A minibinder against a clostridial DUF2815 family protein

A tryptophan sits in a loop of the target, a DUF2815 family protein from Clostridia, offering a broad ring for packing and a ring NH for hydrogen bonding. A 73-residue minibinder is modelled against it. All structures and changes in binding described here are computed predictions, not experimental observations.

Target sequence: MRTNLVIIEGAKFIYDTNFSGDPKRDRFGNDQRKANLVIPDIEQARRLIDEGYNVKLTKPKEGEEEGFIPRYYVVIKVNYDSPWPPKIYLVTEEENATLLDAESVSVIDDMWVESVNVVLNPYEGPNGKSLYVKSMEVFQKVDDDPISSKYAKNRRYDDSDEEEDIPFN

Starting binder sequence: GGFDLFDENDPALAELYAAEGAEAVLAYLYENPLTAPPGIPDRPEELTPEDIERFKRWARREYERYQRRLAQQ

Predicted complex (target, then binder):
Amino acid sequence: MRTNLVIIEGAKFIYDTNFSGDPKRDRFGNDQRKANLVIPDIEQARRLIDEGYNVKLTKPKEGEEEGFIPRYYVVIKVNYDSPWPPKIYLVTEEENATLLDAESVSVIDDMWVESVNVVLNPYEGPNGKSLYVKSMEVFQKVDDDPISSKYAKNRRYDDSDEEEDIPFN
Amino acid sequence: GGFDLFDENDPALAELYAAEGAEAVLAYLYENPLTAPPGIPDRPEELTPEDIERFKRWARREYERYQRRLAQQ
């Protein structure tokens, strides 16, 4: 039997992420690995609401209502303690990706993420419907200062010529 | 944190595991796909022997955790 996957491309995280599962990063002290994912396609967000997912809408702070554009977002969850753990890739330059694991996935919590592409497994538990990461590509933001960016690309962050990975951080 | 296979507030699956073992639980999960662990292969014939062994080990760990939760209250 088959579950319908939810695919969200070109998304962004909003607020702090907790891919490490550190209870200190959670307002309620939970150790669940999770993030808030902005859903760029408004029609997709509305369909998820109709399907019963807890899609939330950003609200302006008092005094910031003028020009505010609300965004839909949903919690996504990560579980490495599963027979089928997620495949989460850190993409540091075009087509150069590093597969993260339960320990290394925490680097996402400390980086500037440009965008993500994610495939989500639906789950219906006792507390309602939720979305677990099946696979995800995380794109780190490149410095867009035109002078600094010129020299950063020439360096490639790299250790070097032979194994010239784009470093994260 | 995260996903719990066995629920002390609805013990039917844990009772199935205890009575019939991990493969019976696995068959149940294919009948109830939204309760299955995220990422389970879509069809049972896609399960490799390695998938089944990983599931058996995971189910045993889940059952031990479930038993500890019952013992705590």

At the start, the target's Trp84 meets the binder's loop residues Pro37, Ile40 and Pro41, along with Asp51 and Phe55 of helix 3. That helix also runs past the target's Asp81, Ser82 and Pro83. On the target's strands, the binder's Phe3 rests against Tyr123, and its Leu34 makes a backbone hydrogen bond with Glu124.

The first trial combines Leu29Glu and Glu31Tyr in helix 2, Ile40Val in the following loop and Arg54Lys in helix 3, and the variant is predicted to bind much more weakly. Originally, Ile40 lies against the target's Trp84 and Arg54 bonds to the backbone of its Pro83, while the other two make little or no contact. The variant has no reliable modelled placement, so the cause is unresolved. The starting design stays.

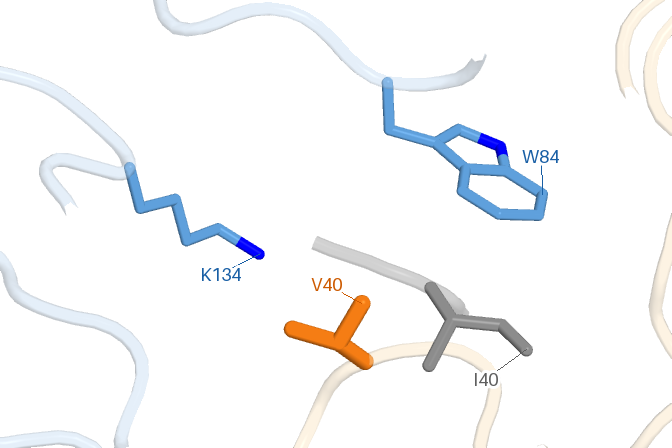
Ile40Val, overlaid on the earlier pose near the target's Trp84 and Lys134, with the old side chain gray, the new one orange and target residues blue. Dashes in these pictures mark polar contacts in a single prediction; some don't hold up in repeat predictions, and the text doesn't count them.

With the loop mutation Thr35Lys, the modelled interface improves. Threonine only grazes the target's Tyr123 and Glu124, whereas lysine hydrogen-bonds to the Glu124 backbone. The binder's Leu34 and Gly39 also gain contacts with the target's Pro122 and Asn121, respectively, suggesting that the loop settles better along the strand. This becomes the best design so far.

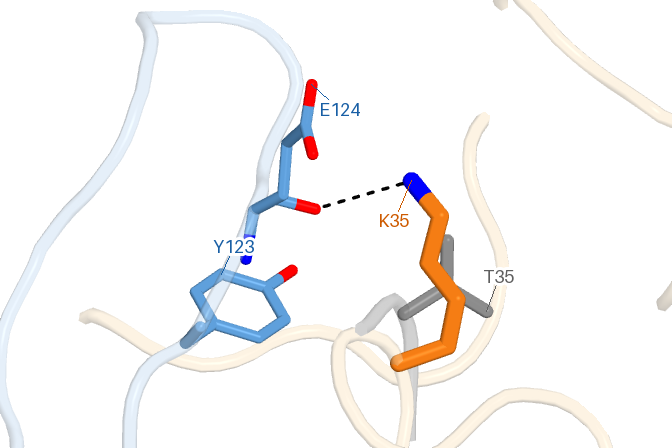
Thr35Lys beside the target's Tyr123 and Glu124.

Phe3Leu, Asp7Glu, Ile40Gln and Asp51Leu together give a design predicted to bind more weakly, and are dropped. Leu3 and Gln40 still pack against the target, but Glu7 loses touch with its Pro126, and Leu51 cannot accept the hydrogen bond from its Trp84. Binder residues 34 and 35 also lose their bonds to the target's Glu124. No single mutation can be blamed.

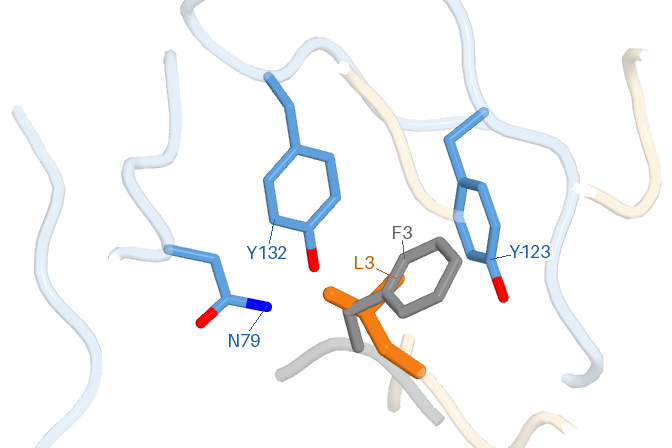
Phe3Leu among the target's Asn79, Tyr123 and Tyr132.

Gly1Gln, at the binder's amino terminus, leaves predicted binding essentially unchanged. Glycine skims the target's Gln32, and glutamine adds only glancing contact with Asp31 and Tyr132, while the binder's Asp42 loses a backbone bond to the target's Met1. Glycine is retained.

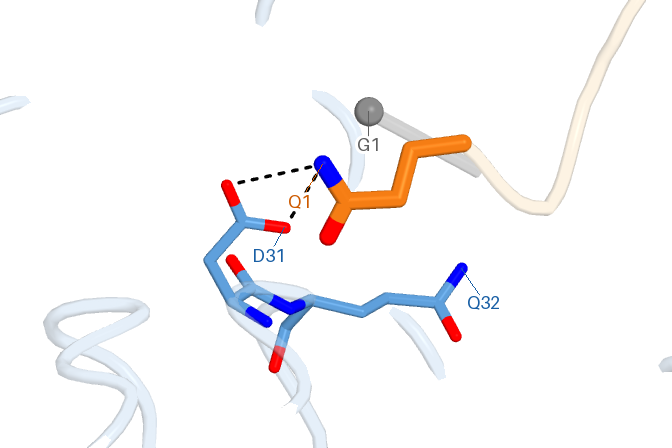
Gly1Gln near the target's Asp31 and Gln32.

The next trial joins Glu15Ala in helix 1 with the loop mutations Asp4Asn, Ile40Asn and Arg43Leu. The modelled interface deteriorates sharply, leaving no dependable pose, and the set is discarded. Only Ile40 had a firm contact, with the target's Trp84. A polar asparagine may suit that ring poorly, though its effect is not isolated.

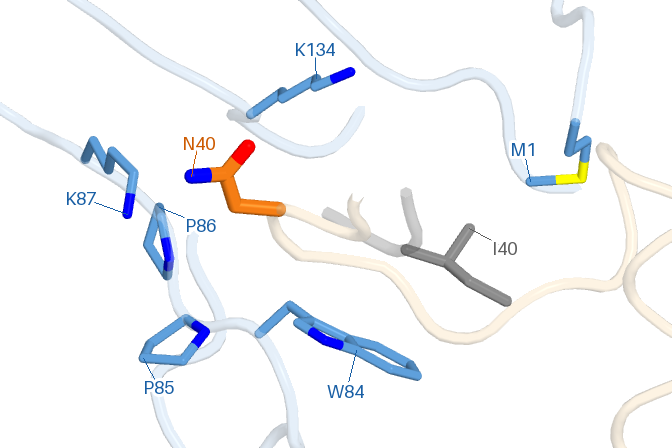
Ile40Asn, overlaid on the earlier pose, with target residues including Met1, Trp84 and Lys134.

The loop mutation Asp7Ser yields a design predicted to bind more tightly, and is carried forward. Serine touches the target's Pro126 less than aspartate does, so the benefit is probably indirect. The binder's Asn9 takes up Pro126, its Asp4 backbone bonds to the target's Asn169, and its Phe55 reaches the target's Pro83. The binder's Glu62 also no longer lies close to the like charge of the target's Asp81.

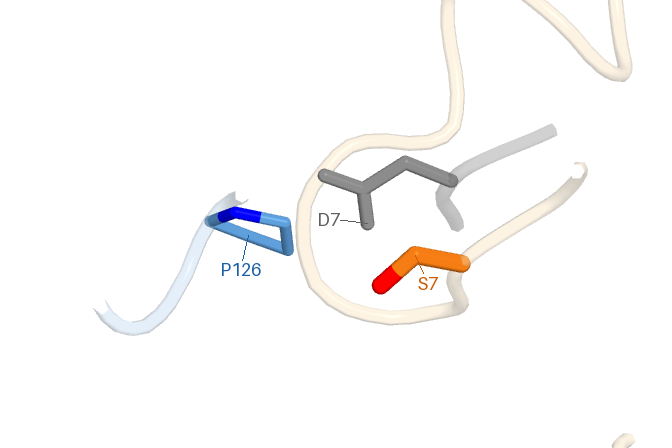
Asp7Ser beside the target's Pro126.

When Phe3Gln, Leu34Arg, Leu47Arg and Arg54Gln are made together, the binder is predicted to bind much more weakly. Three hydrophobic loop residues turn polar or charged: Phe3 against the target's Tyr123 and Tyr132, Leu34 against its Thr3, Pro122 and Glu124, and Leu47 against its Trp84. Lost packing is a plausible cause, but the variant cannot be placed with confidence. It is set aside.

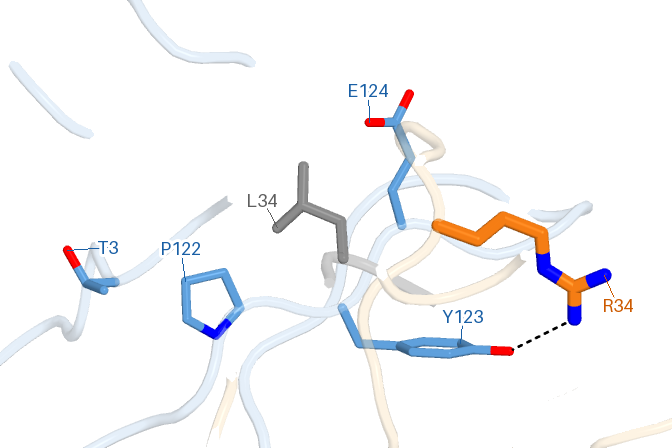
Leu34Arg with the target's Thr3, Pro122, Tyr123 and Glu124.

With Leu34Asn alone, the modelled interface deteriorates greatly, and leucine stays. Asparagine preserves the backbone bond to the target's Glu124 and adds a hydrogen bond to the target's Asn4, but gives up leucine's packing. The binder's Glu62 also returns to the vicinity of the target's Asp81, so lost packing, charge repulsion or both may be responsible.

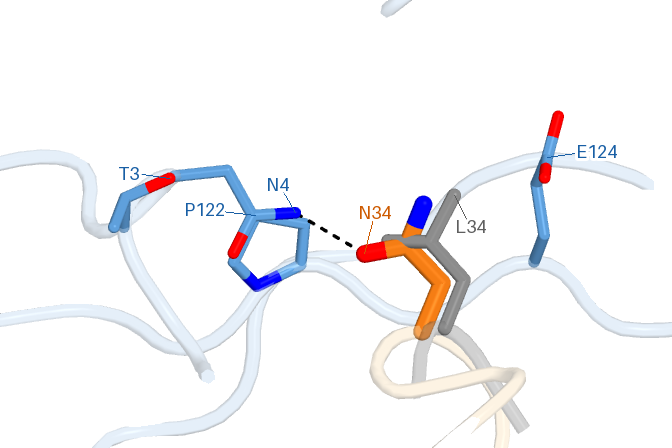
Leu34Asn with the target's Thr3, Asn4, Pro122 and Glu124.

The Phe3His variant is predicted to bind much more weakly and is not kept. Phenylalanine spans the target's Asn79, Tyr123 and Tyr132, while the smaller, more polar histidine holds only Tyr123. The binder's Gly1, Asp4 and Asn9 lose contacts too, as though the phenyl ring anchors the amino-terminal loop. The target's Asp81 gains a salt bridge with the binder's Arg65 but again has Glu62 nearby.

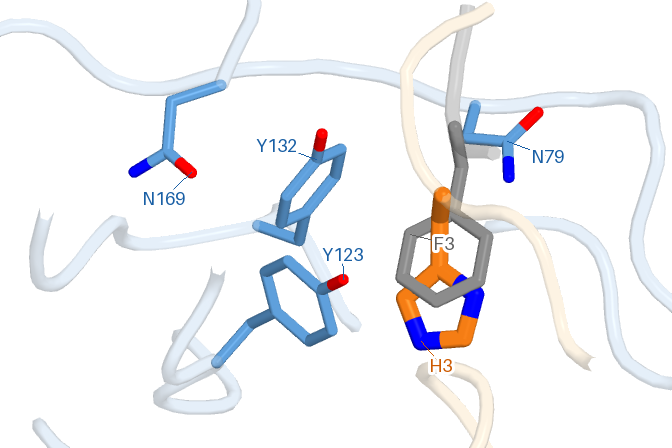
Phe3His among the target's Asn79, Tyr123, Tyr132 and Asn169.

Asp4Asn, Leu29Phe, Leu34Asn and Glu62Gln come together in the next trial, and the modelled interface improves. Neutral Gln62 in helix 3 hydrogen-bonds to the target's Asp81, which also gains a hydrogen bond from the binder's Trp58 and a salt bridge from its Arg65. The binder's Asn4 and Phe29 make no steady contact, and Asn34 again sheds packing while keeping its backbone bond. Because Leu34Asn alone is so costly, its companions apparently compensate, perhaps by better accommodating the charge of Asp81, though none is shown to do so alone. All four enter the best design so far.

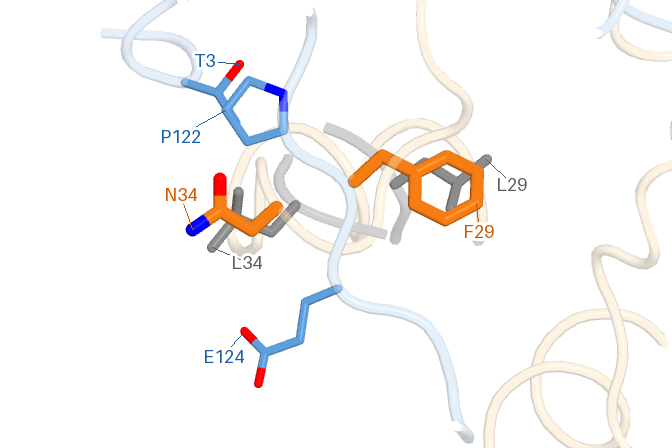
Leu34Asn and Leu29Phe, shown with the target's Thr3, Pro122 and Glu124.

Phe55Arg, in helix 3, makes the modelled interface deteriorate severely. Phenylalanine lies against the target's Pro83 and Trp84, whereas the arginine variant finds no convincing pose. A flexible, charged side chain is probably a poor substitute against these two rings, and Phe55 remains.

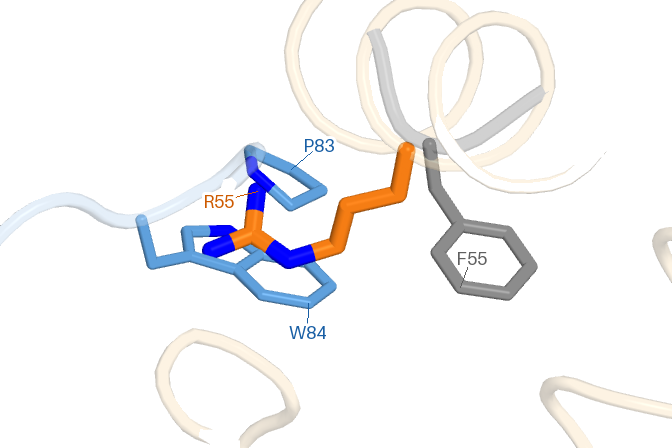
Phe55Arg, overlaid on the earlier pose beside the target's Pro83 and Trp84.

With Phe3Val, the design is predicted to bind more weakly. Valine still meets the target's Tyr123 and Tyr132 but no longer reaches Asn79. The penalty is milder than with histidine, which suggests that both hydrophobicity and size matter here. Phenylalanine is retained.

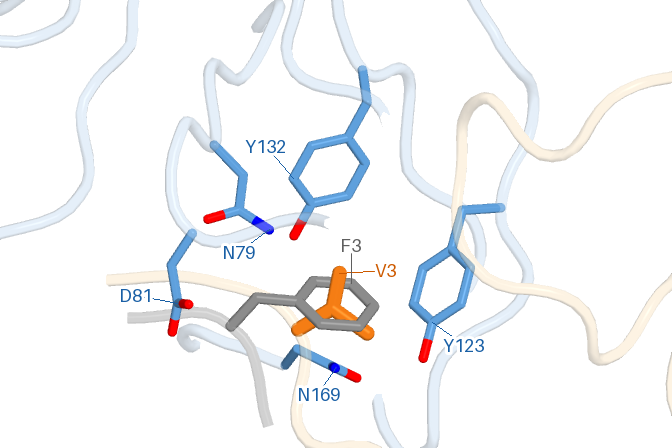
Phe3Val with target residues including Asn79, Tyr123 and Tyr132.

Arg54Glu reverses a charge in helix 3, and predicted binding stays about the same. A hydrogen bond to the backbone of the target's Pro83 gives way to packing on that residue. The binder's Asp51 loses its bond to Trp84 and its Phe55 leaves Pro83, while its Asn34 gains a bond to the target's Glu124. The lost contacts seem dispensable or offset, and Arg54 stays.

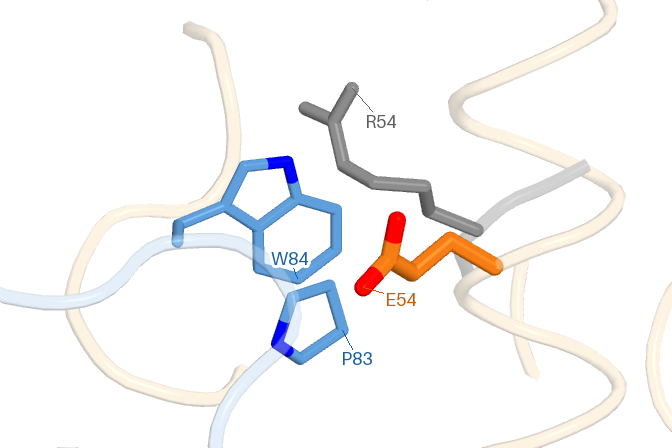
Arg54Glu beside the target's Pro83 and Trp84.

Gly2Arg, in the amino-terminal loop, produces a design predicted to bind more tightly, and is kept. Glycine has no steady partner, and arginine only brushes the target's Asn169. The contacts do not explain the gain.

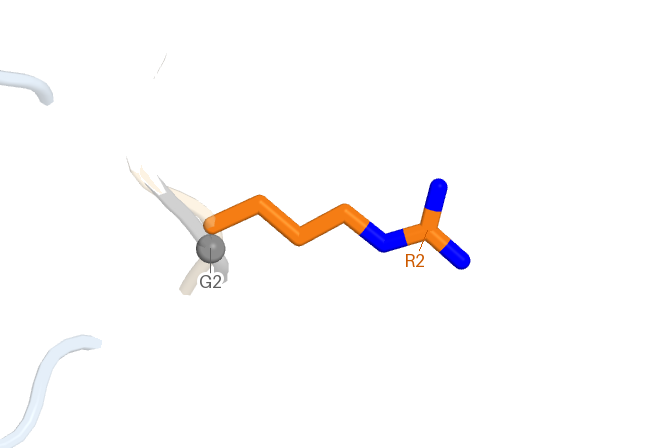
Gly2Arg, with no target residue near enough to be drawn.

With Phe3Asp, Glu31His, Lys35Asn and Asp42Asn, the modelled interface deteriorates, and the set is dropped. Asp3 makes only fleeting contacts where phenylalanine packed against the target's Asn79, Tyr123, Tyr132 and Asn169. The backbone bond to the target's Glu124 shifts from binder residue 34 to 35, Asn42 trades the target's Arg2 for Met1 and Thr3, and His31 has no steady contact. A penalty at position 3 would fit the earlier trials, but is not isolated here.

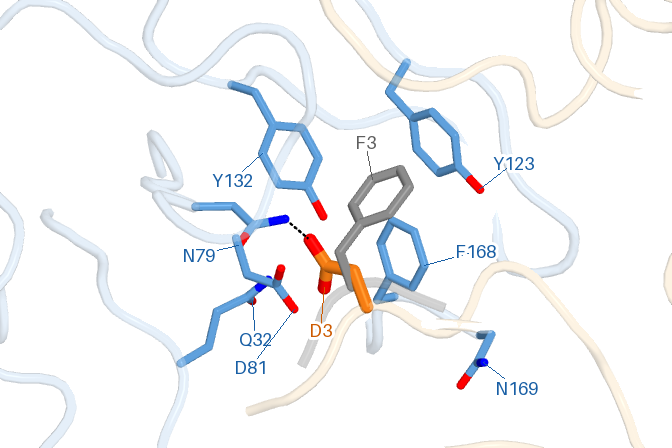
Phe3Asp with target residues including Gln32, Asn79, Tyr123 and Tyr132.

The best design overall carries Gly2Arg, Asp4Asn, Asp7Ser, Leu29Phe, Leu34Asn, Thr35Lys and Glu62Gln. It is predicted to bind much more tightly than the start, with a confidently modelled interface.

Final binder sequence: GRFNLFSENDPALAELYAAEGAEAVLAYFYENPNKAPPGIPDRPEELTPEDIERFKRWARRQYERYQRRLAQQ

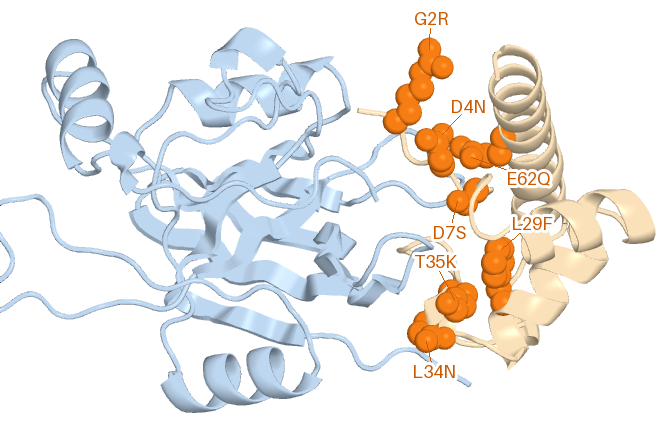
The final complex, with the target pale blue, the binder pale orange and side chains that differ from the start as orange spheres.

The predictions favor phenylalanine at two binder positions: 3, against the target's Asn79, Tyr123 and Tyr132, and 55, against its Pro83 and Trp84. Smaller or polar residues at 3 and arginine at 55 are best avoided. The binder's Pro37, Ile40 and Pro41 complete a nonpolar surround for Trp84, although Ile40 is changed only in combinations and the prolines are untested.

Along the target's strand, the favored designs keep backbone hydrogen bonds to Asn121 and Glu124, with lysine at binder position 35. Asparagine at 34 fares well only alongside other mutations. Near the target's Asp81, the predictions appear to favor hydrogen-bond donors and positive charge, as in the binder's Trp58 and Arg65, with a neutral residue in place of an acid at 62. They also prefer serine to aspartate at binder position 7 and arginine to glycine at 2, while position 54 tolerates either charge.